User: A methionine on one of the target's helices sits near the middle of this site. The target is an HPr family phosphocarrier protein from a Lachnospiraceae bacterium, and the design is a 92-residue minibinder.

Target: MLKKTVTIGMANGLDANEIAVLVQKSCKYSASVHLQIGTKKVNAKSIMGMLNICEAKGTEITLICDGSDEEKALNDIAAYIESGK

Starting design: MSKEKKELEKEIKKYENIDASEFSRRAKKLGIEKSFTKMLKQLAYYGELIKSGNMSKKAMKDFMKTMRKFHKAELKVKAKVKKLEKKEKLKQ

Co-folded model of the target and the binder:
Amino acid sequence: MLKKTVTIGMANGLDANEIAVLVQKSCKYSASVHLQIGTKKVNAKSIMGMLNICEAKGTEITLICDGSDEEKALNDIAAYIESGK
Amino acid sequence: MSKEKKELEKEIKKYENIDASEFSRRAKKLGIEKSFTKMLKQLAYYGELIKSGNMSKKAMKDFMKTMRKFHKAELKVKAKVKKLEKKEKLKQ
Repeated sequence: MLKKTVTIGMANGLDANEIAVLVQKSCKYSASVHLQIGTKKVNAKSIMGMLNICEAKGTEITLICDGSDEEKALNDIAAYIESGK
Repeated sequence: MSKEKKELEKEIKKYENIDASEFSRRAKKLGIEKSFTKMLKQLAYYGELIKSGNMSKKAMKDFMKTMRKFHKAELKVKAKVKKLEKKEKLKQ
């Protein structure tokens, strides 16, 4: 299991487009992927679970990856959140 | 409080613990990843309307219909992949 605190770097934060892409990216990996935002922990592979996330650029969130490809998942997803690429 | 809003909240809760990882894997196997991503974007758009409080009765009904369509598509894709995997096994 790997954890990393990331700062949202996307211009519009986690809007609808970024949430959909984030779910898609998370689904590529075997590892579980969760976002922790304050006391809430959300499955990043669940579009319905992600619907209430509305975090602005500059917000810190914790990315949690656990599985066989956890390192690849963490690196790819963290880079996306921090840069929007 | 509208009746539609309460129904929508129940429908969202019904699906909130279902992740899309197997649907995604199967969509890749069938070459329909763009359709999968398009459906995710449609659902995320409704999430934005909920958060903003700008969801009409019609939009709430359409969102519930879209969630059901997503689930039906998942079942269809699952069945298609099962058939392909059985066929691949028989080629050995």

How are swaps judged?

Advisor: Structures and outcomes are all computed, not measured, with a model scoring each variant's predicted interface against the best design so far.

User: Binder L43, in helix 3, rests against target I47 and that methionine, M48. What does L43I do?

Advisor: It is predicted to be harmful. Isoleucine keeps target I47 but loses M48, perhaps because branching near the backbone changes its reach.

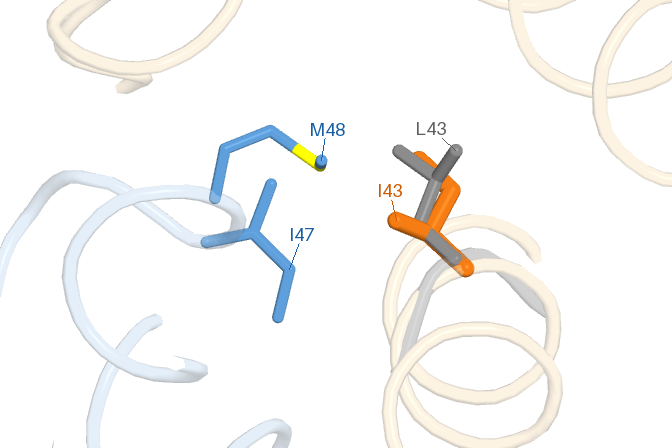
L43I beside target I47 and M48, with the old side chain gray, the new one orange and target residues blue. Only one of the repeated predictions is pictured each time, with dashes for its possible hydrogen bonds; the text goes by what most predictions agree on, which may be fewer bonds.

User: And T66A? That helix 4 threonine has no steady target contact.

Advisor: It is predicted to be harmless and is not kept. Alanine makes no steady contact either.

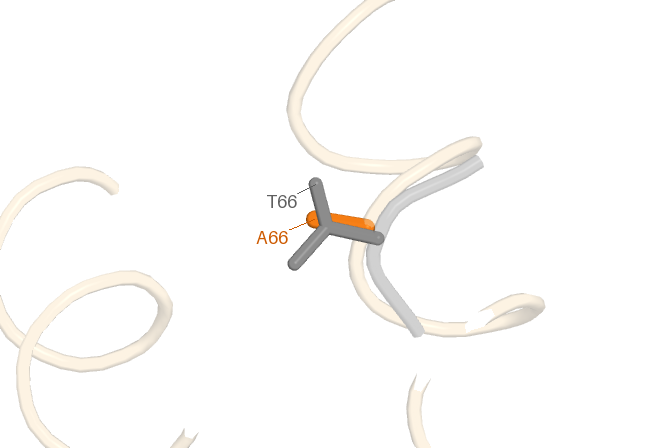
T66A, with no target residue close enough to draw.

User: Binder T37, in helix 3, touches and hydrogen-bonds to target Q24. How about T37L?

Advisor: That is a large predicted gain, and it carries forward. Leucine gives up the hydrogen bond but covers target A20, V21 and Q24, while binder E33, F36 and L40 add contacts nearby. Burying this largely nonpolar patch probably outweighs the lost bond.

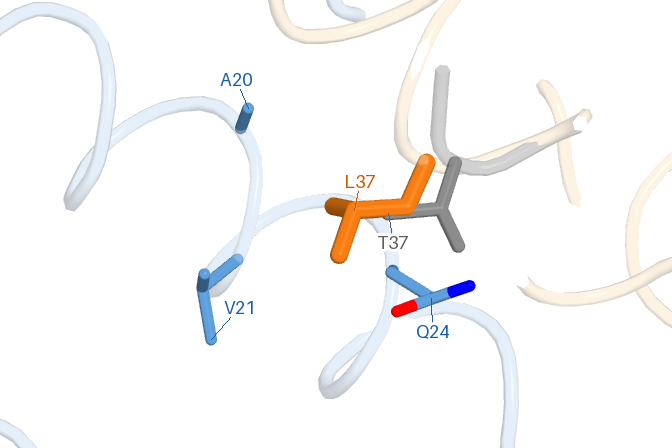
T37L with target A20, V21 and Q24.

User: What about D19Y with Y45H? Binder loop residue D19 lies against target K45, and binder Y45 in helix 3 grazes target A16.

Advisor: The variant is far inferior by the score. Neither new residue holds a contact, the binder shifts, and its A20 loses a backbone hydrogen bond to target K45. Either swap could be responsible.

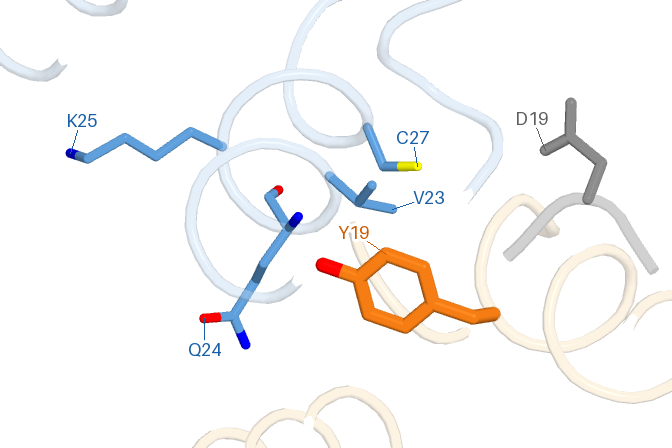
D19Y, with the old binder laid onto the new pose, near target V23, Q24, K25 and C27.

User: Suppose D19F replaces that aspartate, along with E48D? Binder E48, in helix 3, touches target A16 and hydrogen-bonds to its backbone.

Advisor: The predicted loss is large, and the model cannot place the binder reliably. Removing a negative charge beside target K45 may matter, as may shortening the glutamate.

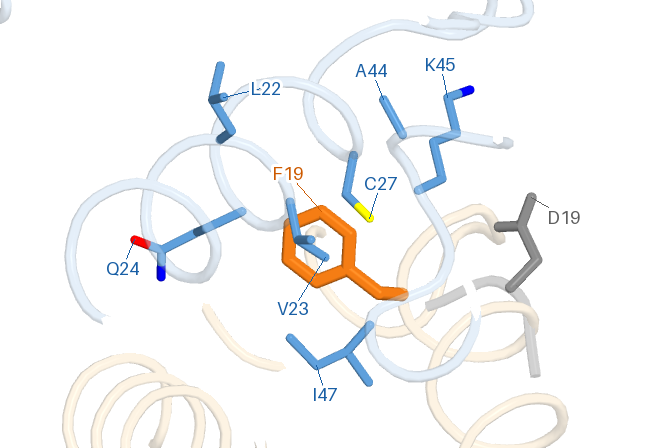
D19F laid onto the earlier pose, with target L22, V23, Q24, C27, A44, K45 and I47.

User: Binder A44, in helix 3, touches target A16. What happens with A44F?

Advisor: It makes a poorer predicted binder. The ring reaches target A16, I19, A20, V23, I47, M50 and L51, but binder E16, D19 and A20 lose their hold on target K45 and S46. The bulk seems to fill one spot at the neighboring loop's expense.

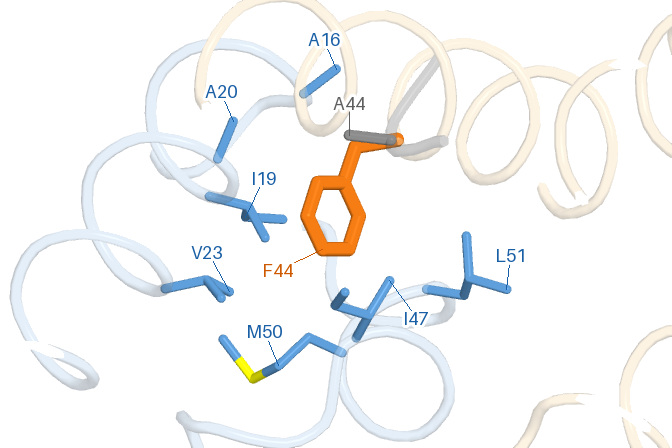
A44F among target A16, I19, A20, V23, I47, M50 and L51.

User: And E16K with F36Y? Binder E16, in helix 1, makes a backbone hydrogen bond to target S46, and F36, in helix 3, leans on target Q24.

Advisor: Together they are predicted to be very harmful. No dependable binding arrangement emerges, so this variant cannot separate the charge reversal from the added hydroxyl.

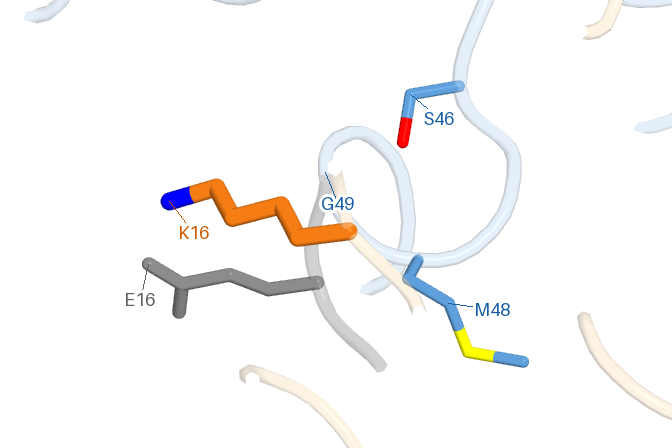
E16K near target S46, M48 and G49.

User: Binder S24, in helix 2, touches target C27, and E48 still bonds to target A16. What of S24A with E48L?

Advisor: This variant is superior by the score and becomes the best design so far. The alanine stays on target C27, while the leucine trades the hydrogen bond for contact with target D15, A16, I19, L51 and C54. Nonpolar side chains plausibly suit both spots, though neither swap is tested alone.

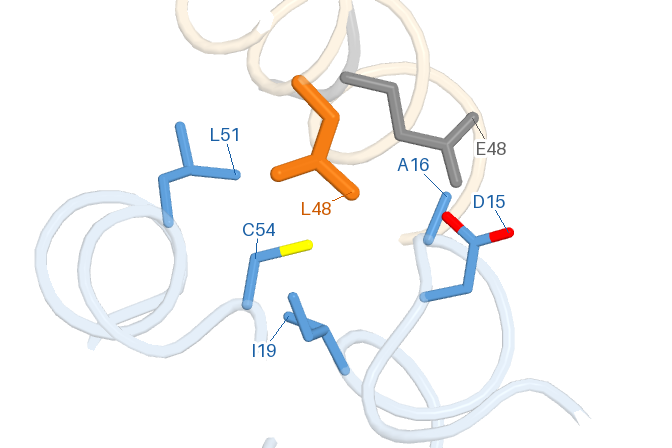
E48L with target D15, A16, I19, L51 and C54.

User: How does S21E with L43V fare? Binder S21, in helix 2, brushes target C27 and K45, and L43 now touches just I47.

Advisor: The score is essentially unchanged, and neither is kept. Glutamate forms a salt bridge with target K45, and valine retains I47. An exposed salt bridge may add little, or the swaps may offset each other.

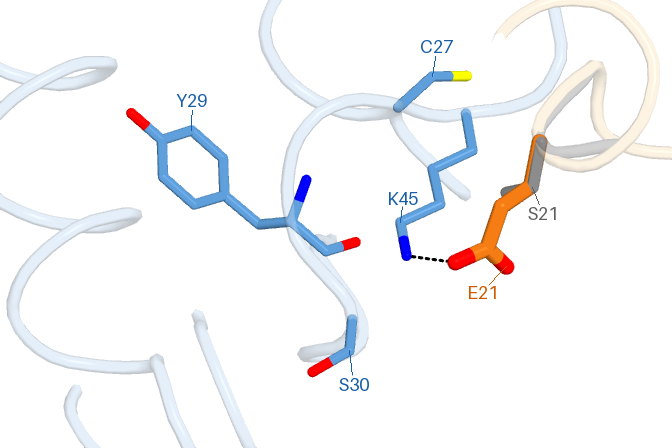
S21E near target C27, Y29, S30 and K45.

User: In the binder's loop, I18 skims target S46, while D19 touches target K45 and now hydrogen-bonds to N43. What about I18H with D19H?

Advisor: The result is a much poorer predicted binder, with no trustworthy placement. Losing the aspartate's charge and hydrogen bond is a possible but unisolated cause.

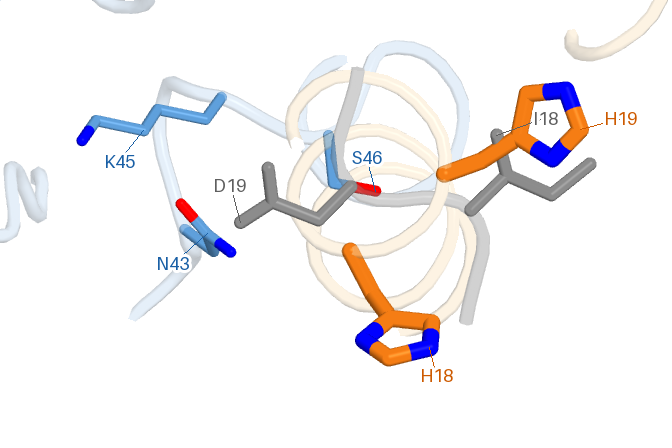
I18H and D19H laid onto the earlier pose, with target N43, K45 and S46.

User: And I18T at that loop position, with E33D? Binder E33, in helix 3, makes a backbone hydrogen bond to target Q24.

Advisor: A large predicted loss follows, and the binder's position is uncertain. Aspartate favors helices less than glutamate does, which could unsettle helix 3, but the threonine may contribute too.

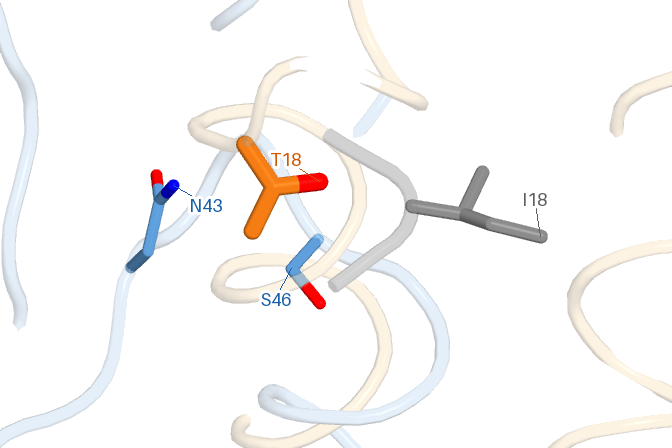
I18T laid onto the earlier pose, with target N43 and S46.

User: What does F36Y do alone, where the binder's phenylalanine meets target Q24?

Advisor: It is far inferior by the score, so it could account for the earlier loss with E16K. Tyrosine still touches target Q24, and the contacts do not explain the drop.

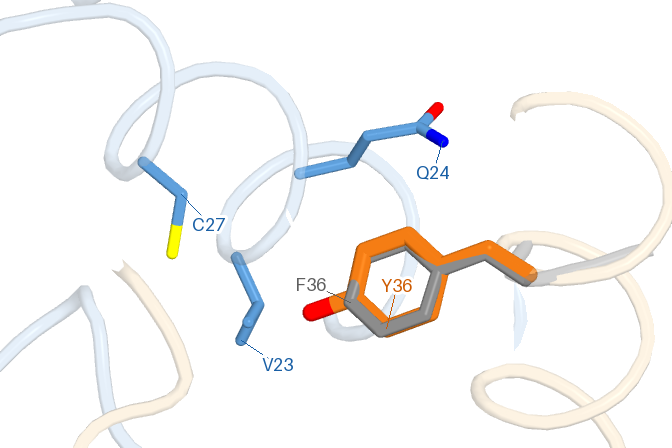
F36Y with target V23, Q24 and C27.

User: Binder L40, in helix 3, spans target A20, V23, Q24 and I47, and binder A44 touches target A16. How about L40I with A44F?

Advisor: The pair is predicted to be strongly harmful. Isoleucine loses target V23 and Q24. The ring makes its earlier contacts, but binder L48 loses target I19 and L51, again suggesting that its bulk displaces neighbors.

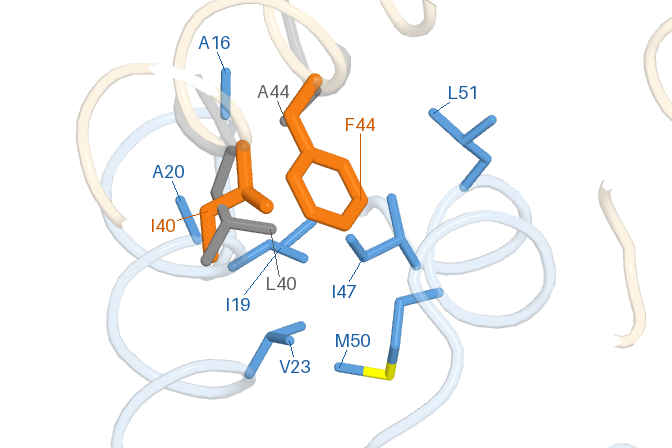
L40I and A44F with target A16, I19, A20, V23, I47, M50 and L51.

User: What about E4V in helix 1 with I50V in helix 3? Neither binder residue steadily touches the target.

Advisor: They give a better predicted binder, and both carry forward. Neither valine makes a steady contact, and binder L48 even loses target C54, so the contacts leave this gain unexplained.

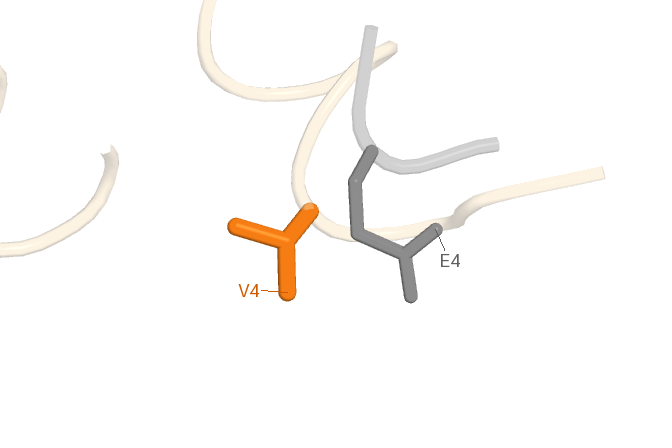
E4V, with no target residue within drawing range.

User: And D19E with L40A? Binder D19 meets target N43, K45 and S46, while L40 covers target A20, V23, Q24 and I47.

Advisor: That brings a large predicted loss and no reliable arrangement. Alanine probably leaves a gap in the packing, and glutamate may be too long despite keeping the charge.

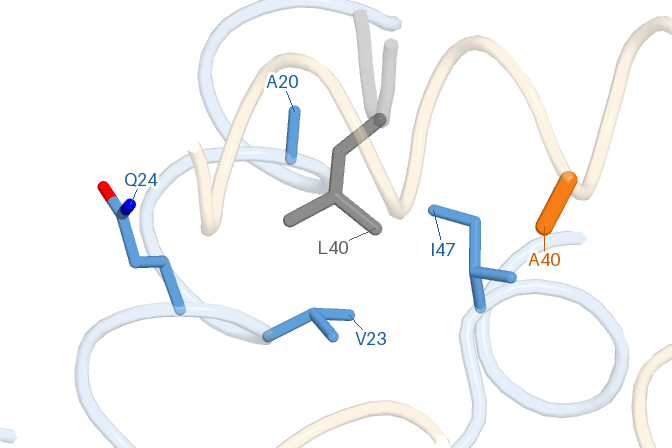
L40A laid onto the earlier pose, with target A20, V23, Q24 and I47.

User: Binder I12, in helix 1, touches target M48, and I18 grazes target S46. What does I12K with I18F do?

Advisor: It is predicted to be harmless and is not adopted. Lysine still meets target M48, presumably through its hydrocarbon stem, and binder F18 makes a backbone hydrogen bond to target S46.

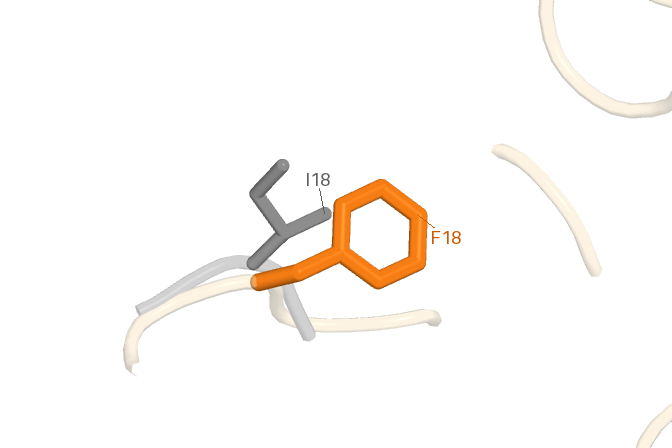
I18F, with no target residue near enough to show.

User: What about L43I with N54D? Binder L43 touches target I47, and loop residue N54 has no steady contact.

Advisor: There is no clear predicted gain or loss, and neither is kept. Isoleucine holds target I47, and aspartate stays off the interface. Leucine no longer reaches target M48 here, which may be why replacing it costs less than before.

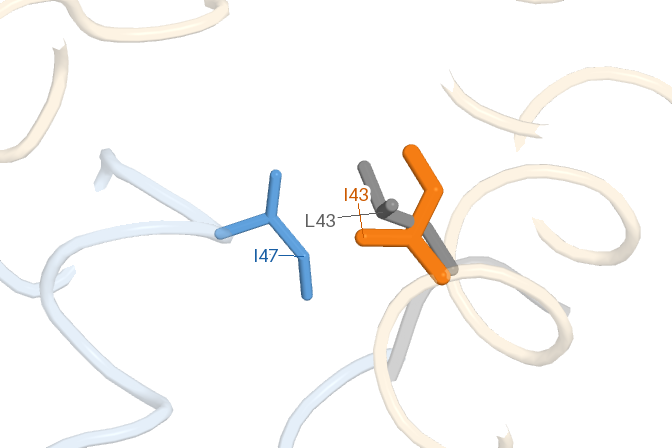
L43I beside target I47.

User: Which design is best overall?

Advisor: The one carrying E4V, S24A, T37L, E48L and I50V. It is a far better predicted binder than the start, with a confidently modelled interface.

Final design: MSKVKKELEKEIKKYENIDASEFARRAKKLGIEKSFLKMLKQLAYYGLLVKSGNMSKKAMKDFMKTMRKFHKAELKVKAKVKKLEKKEKLKQ

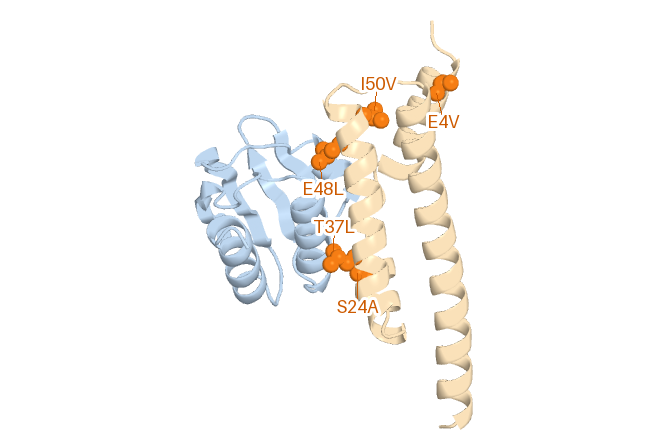
The final complex, with the target pale blue, the binder pale orange and changed side chains as orange spheres.

User: What does this target want from a binder?

Advisor: The predictions favor a nonpolar face on binder helix 3. The clearest case is leucine at 37, covering target A20, V21 and Q24. Beside it belong phenylalanine at 36, leucine at 40, an aliphatic residue at 43 against target I47, a small alanine at 44 and probably leucine at 48 over target A16, I19 and L51. Binder I12, F63 and M67 cover target M48, and binder A24 meets target C27.

At the polar edge, they favor keeping binder D19 by target N43 and K45, along with binder A20's backbone bond to K45. Every variant replacing D19 scores far lower, though each includes a second swap. They disfavor tyrosine at binder 36, a bulky ring at 44 and, less certainly, shrinking or reshaping L40.